Student: We have an antibody Fv and its target, a DUF2118 domain-containing protein from Thermoprotei, possibly just one domain of it.

Target: MERELRKGFPYIAVSSRCVEDPDRYGKRYCVEDPGENPVVTAGCSSNCSDCYVEVPYEEAEQLIMGSGVIKCGFIIMWEGSDQCLLVREGVAAHNIEIEGYRVYGIVSEGESVTKGDRIAYIVTGKGEVRTVRSSFAGVVAYAAQKPESKPEKLLLIIIGGENVRRARILGTR

Starting design: VH: QVQLQESGPGLVAPSQSLSITCTVSGFSLTDYYVNWVRQPPGKGLEWLGMISDGGSAYYNSALKSRLSISKDNSKSQVFLKMNSLHTDDTARYYCARDEKGLLDYWGQGTTLTVSS VL: DIVLTQSPASLSASVGETVTITCRASGNINGLVAWYQQKQGKSPQLLVYYNDFLADGVPSRFSGSGSGTQYSLKINSLQPEDFGSYYCQHLSNKSSTFGGGTKLEIK

How does the antibody sit?

Tutor: The complexes are models, so every structure and binding outcome here is a prediction. Numbering is sequential along each chain; H: and L: mark the antibody's heavy and light chains, and unprefixed residues are the target's.

The antibody covers several strands and adjoining loops. L:Tyr50 lies against Tyr104, Tyr121, Val123 and Val129, with L:Leu32 and L:Phe53 extending the nonpolar contact. H:Asp53, H:Asp98 and L:Asp52 form salt bridges with Arg133, Arg118 and Arg102, respectively.

Student: What about phenylalanine in place of H:Tyr33 and glutamine in place of L:Asn93? The tyrosine rests on Arg118. The asparagine touches Ile106 and Val107, and hydrogen-bonds to Glu111 and, backbone to backbone, Ile106.

Tutor: Predicted binding barely changes, so the start remains the working design. Phenylalanine still meets Arg118, suggesting the hydroxyl is dispensable. The longer glutamine trades the Glu111 bond for one to Asp117.

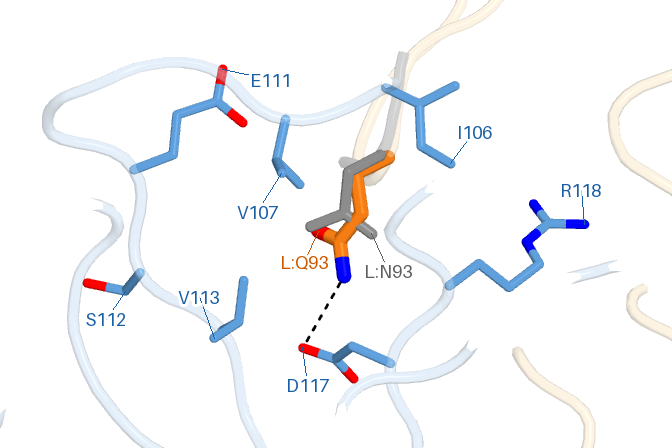
Glutamine in place of L:Asn93 near Ile106, Glu111 and Asp117, with the old side chain gray, the new orange and target residues blue. The close-ups each come from a single predicted structure, whose polar contacts are dashed; some don't hold up in repeat predictions, and the text doesn't count them.

Student: And leucine in place of H:Tyr58, which grazes Asp117, with asparagine in place of H:Gly101, whose backbone bonds to Tyr121?

Tutor: The predicted effect is negative. Leucine finds no lasting contact. Asparagine adds packing and a hydrogen bond with Tyr121, but L:Asn93 and L:Lys94 lose their bonds to the backbones of Ile106 and Ser112. That rearrangement may outweigh the gain.

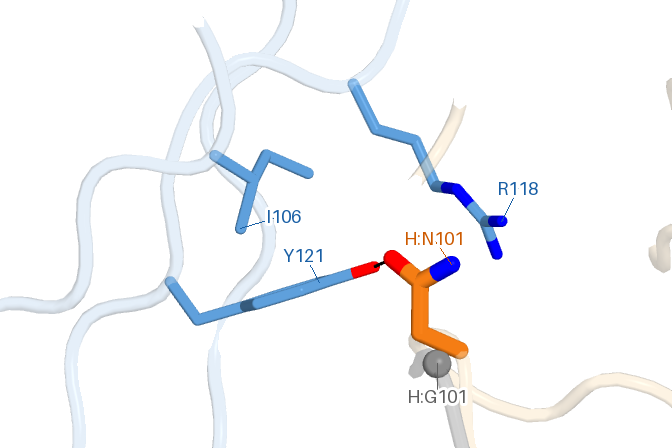
Asparagine in place of H:Gly101, with Ile106, Arg118 and Tyr121.

Student: Suppose we put aspartate in place of H:Glu99, which has no stable target contact, and serine in place of L:Asn93, beside Ile106, Val107 and Glu111?

Tutor: This variant is predicted to boost binding and becomes the working design. Serine keeps the Ile106 contacts and bonds to the backbone of Arg118, while L:Lys94 gains a salt bridge with Asp117. A smaller residue may let the loop settle, though the aspartate, still without steady contact, could contribute indirectly.

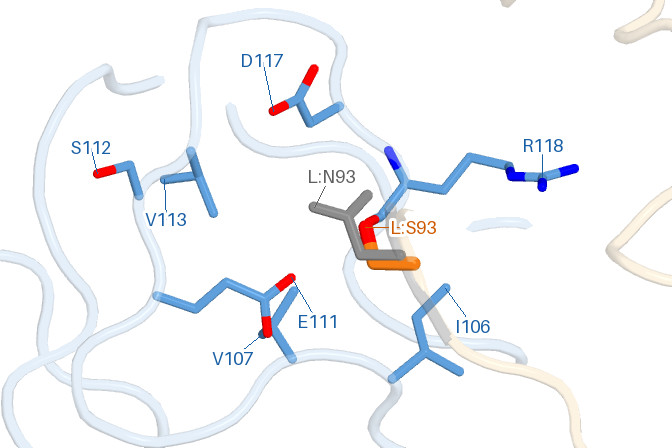
Serine in place of L:Asn93, with Ile106, Val107, Glu111 and Arg118.

Student: What of histidine in place of H:Lys100 and glutamine in place of L:Leu91? The lysine lies against Tyr121 and Val129, its backbone bonded to Tyr121; the leucine makes no lasting contact.

Tutor: The pair is computed to be favorable, and both join the working design. Histidine loses that backbone bond but packs against Tyr121, Val129 and Arg130, and hydrogen-bonds to Thr131 and the Val129 backbone. Glutamine only brushes Tyr121. Elsewhere, L:Tyr50 gains a backbone bond to Tyr104, and L:Ser93 switches from Arg118 to Glu111. A ring that both packs and hydrogen-bonds plausibly suits this strand, but neither substitution appears alone.

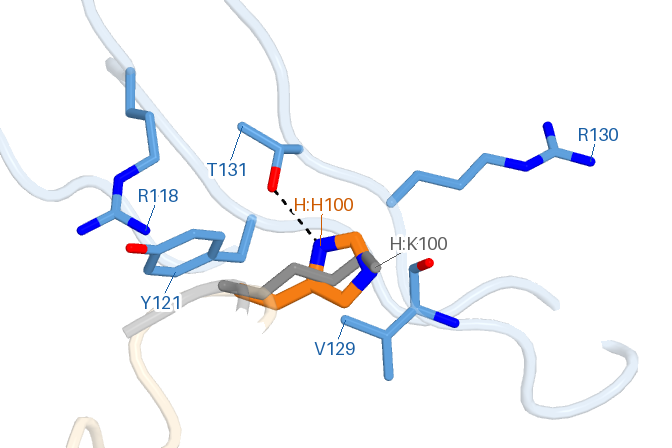
Histidine in place of H:Lys100, with Tyr121, Val129, Arg130 and Thr131.

Student: How about tryptophan in place of H:Gly101, bonded to Tyr121, and phenylalanine in place of L:Tyr50, on its patch of tyrosines and valines?

Tutor: The predicted effect is about neutral, and the working design stands. Tryptophan replaces the backbone bond with packing on Tyr121. Phenylalanine loses the Tyr104 backbone bond but covers the same patch, so the ring seems to do most of the work.

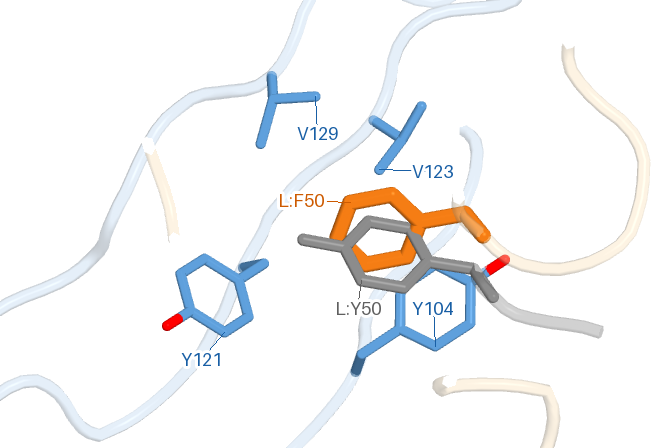
Phenylalanine in place of L:Tyr50, with Tyr104, Tyr121, Val123 and Val129.

Student: And glutamate in place of H:Asp98, the partner of Arg118, with valine in place of L:Leu32, which touches Tyr104 and Ile106?

Tutor: Computed binding stays much the same, so neither is kept. Glutamate preserves the salt bridge and valine both nonpolar contacts. These sites seem to tolerate a change of length when the chemistry is conserved.

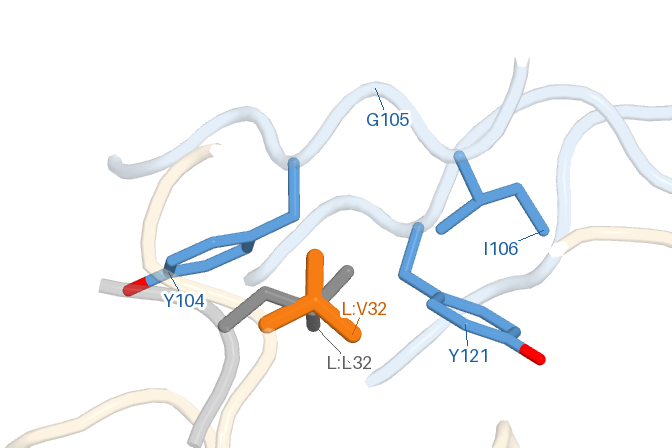
Valine in place of L:Leu32, with Tyr104, Ile106 and Tyr121.

Student: What about tyrosine in place of H:Asp98, opposite Arg118, and arginine in place of L:Ser93, which bonds to Ile106 and Glu111?

Tutor: They are predicted to diminish binding sharply. Tyrosine bonds to Tyr121 instead, and Arg118 pairs with H:Asp53. Arginine forms salt bridges with Glu111 and Asp117 but loses Ile106, and several backbone bonds elsewhere disappear. The new charge pairs apparently cannot make up for those losses.

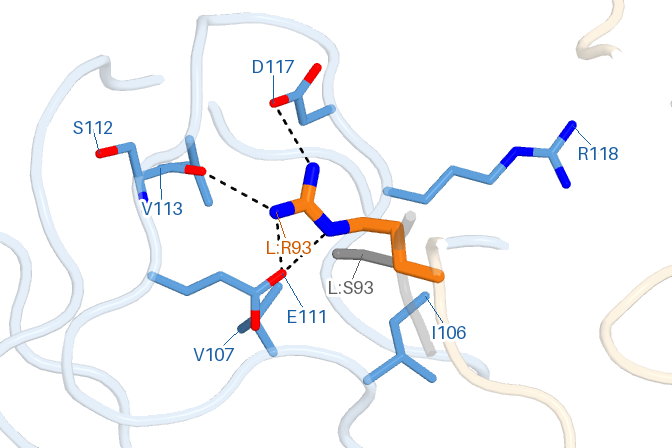
Arginine in place of L:Ser93, with Ile106, Glu111, Ser112 and Asp117.

Student: Take asparagine in place of L:Phe53, which lies against Arg102 and Val123, and tyrosine in place of L:Ser93, beside Ile106 and Glu111.

Tutor: That is computed to be strongly unfavorable. Tyrosine keeps Ile106 and spreads across its neighbors, though L:Lys94 loses its Ser112 bond. Asparagine barely reaches Arg102 and Tyr104. Losing a ring against arginine's flat face and a nonpolar valine may be costly, and the tyrosine may add strain.

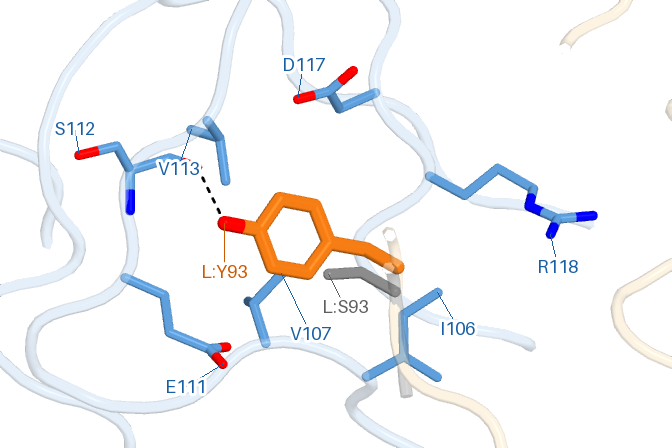
Tyrosine in place of L:Ser93, with Ile106, Val107, Glu111, Ser112, Val113 and Asp117.

Student: And glutamine in place of L:Asn30, which skims Tyr104, with proline in place of L:Asp52, paired with Arg102?

Tutor: Here the predicted effect is negative. Glutamine reaches Gln145, but proline cannot form the salt bridge, and L:Tyr50 slips off Val123. The missing charge is a likely cause, perhaps along with proline's constraint on the backbone.

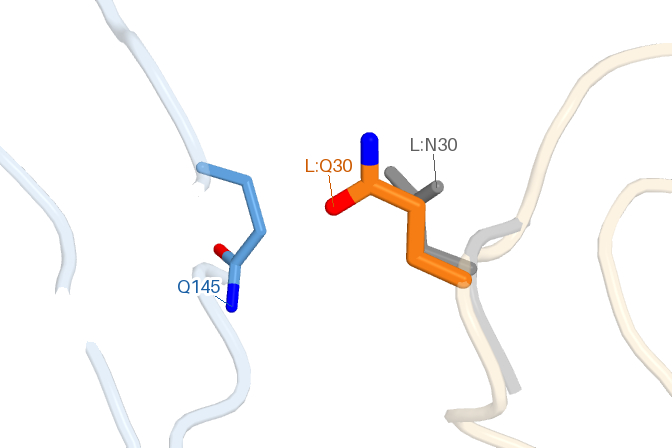
Glutamine in place of L:Asn30, with Gln145.

Student: What happens with arginine in place of H:Asp98 and alanine in place of H:Gly101, which hold Arg118 and Tyr121, respectively?

Tutor: The predicted effect is strongly negative. The model cannot place the antibody reliably, so there are no new contacts to interpret. Repulsion from Arg118 is a reasonable guess, although alanine may share responsibility.

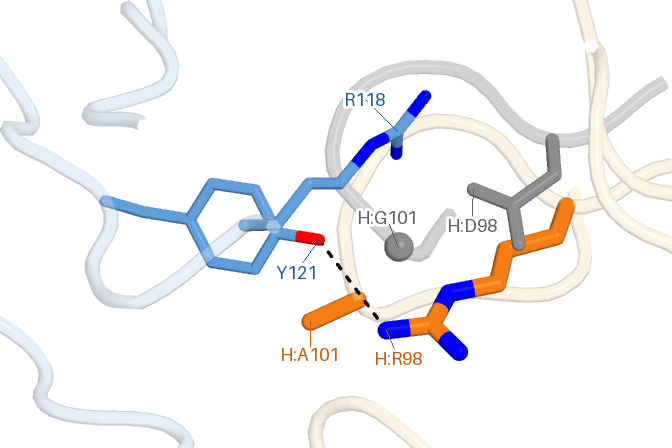
Arginine in place of H:Asp98 and alanine in place of H:Gly101, with Arg118 and Tyr121.

Student: Consider valine in place of L:Phe53, on Arg102 and Val123, and isoleucine in place of L:Ser93, bonded to Ile106 and Glu111.

Tutor: This variant is predicted to diminish binding. Valine hardly touches Arg102 and misses Val123, so nonpolar character without reach seems insufficient. Isoleucine meets Val107, Val113 and Asp117 but gives up both of serine's bonds.

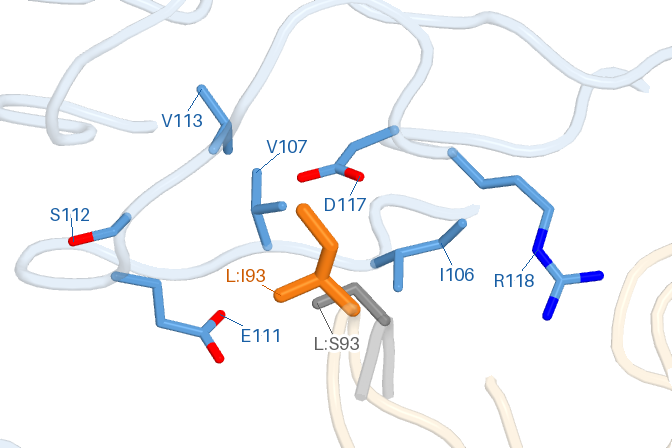
Isoleucine in place of L:Ser93, with Ile106, Val107, Val113 and Asp117.

Student: And isoleucine in place of both L:Leu32, on Tyr104 and Ile106, and L:Phe53, on Arg102 and Val123?

Tutor: The combination is computed to be unfavorable. L:Ile32 retains both contacts, whereas L:Ile53 only grazes Arg102. Since valine is tolerated at L:32, the missing ring is the likelier cause.

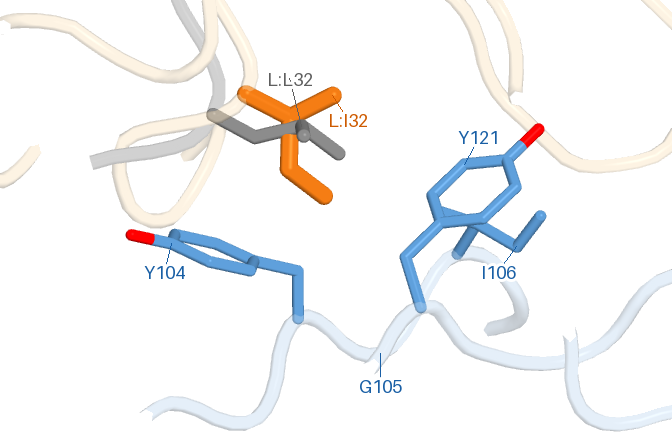
Isoleucine in place of L:Leu32, with Tyr104, Ile106 and Tyr121.

Student: How about histidine in place of H:Tyr33, against Arg118, and alanine in place of H:Gly101, bonded to Tyr121?

Tutor: Together they are predicted to diminish binding. Each still touches its partner, but the backbone bond to Tyr121 goes, Arg118 shifts from H:Asp98 to H:Asp53, and H:His100 loses its Val129 bond and Arg130 contact. The heavy-chain contacts seem unsettled. Simple crowding at H:101 is a poor explanation, since tryptophan is tolerated there.

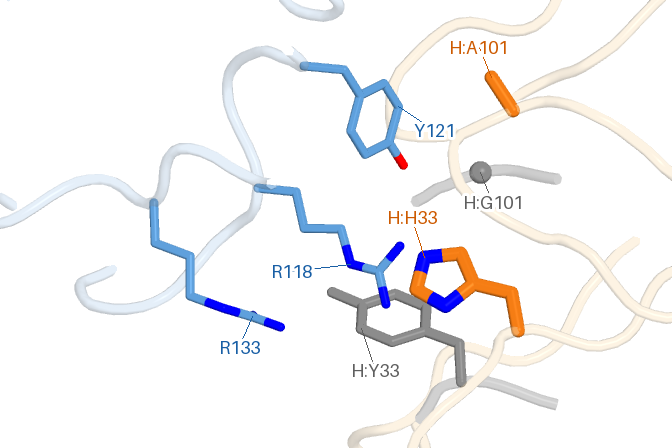
Histidine in place of H:Tyr33 and alanine in place of H:Gly101, with Arg118, Tyr121 and Arg133.

Student: And phenylalanine in place of H:Tyr33, on Arg118, with leucine in place of L:Ser93, bonded to Ile106 and Glu111?

Tutor: Predicted binding is essentially level, and neither is adopted. Phenylalanine again rests on Arg118. Leucine loses serine's bonds but packs against Val107 and Asp117, so those bonds appear replaceable.

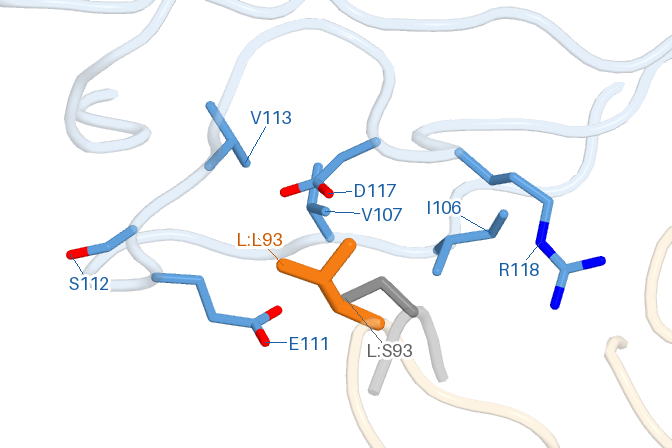
Leucine in place of L:Ser93, with Ile106, Val107, Glu111 and Asp117.

Student: Which design comes out best overall?

Tutor: The working design carrying H:Asp99, H:His100, L:Gln91 and L:Ser93. Its predicted binding is far better than the start's, and its interface is modeled with confidence.

Final design: VH: QVQLQESGPGLVAPSQSLSITCTVSGFSLTDYYVNWVRQPPGKGLEWLGMISDGGSAYYNSALKSRLSISKDNSKSQVFLKMNSLHTDDTARYYCARDDHGLLDYWGQGTTLTVSS VL: DIVLTQSPASLSASVGETVTITCRASGNINGLVAWYQQKQGKSPQLLVYYNDFLADGVPSRFSGSGSGTQYSLKINSLQPEDFGSYYCQHQSSKSSTFGGGTKLEIK

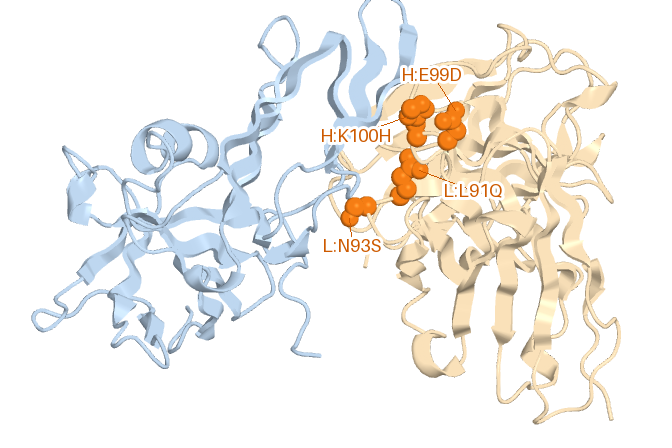
The final complex, with the target pale blue, the binder pale orange and side chains that differ from the start as orange spheres.

Student: So what does this target want from a binder?

Tutor: With the caution that substitutions come in pairs, the predictions favor acids facing its arginines: aspartate or glutamate at H:98 for Arg118, aspartate at L:52 for Arg102, and the unvaried H:Asp53 for Arg133. They favor tyrosine or phenylalanine at L:50 and H:33, phenylalanine at L:53, and leucine or valine at L:32. Histidine suits H:100, packing and hydrogen-bonding along the strand from Val129 to Thr131.

Serine at L:93 belongs to the best design, beside L:Lys94 and its salt bridge to Asp117, though leucine is tolerated. Glycine is the safe choice at H:101. The predictions argue against removing or reversing the charges at H:98 and L:52, shrinking L:Phe53 and, less certainly, putting arginine or tyrosine at L:93.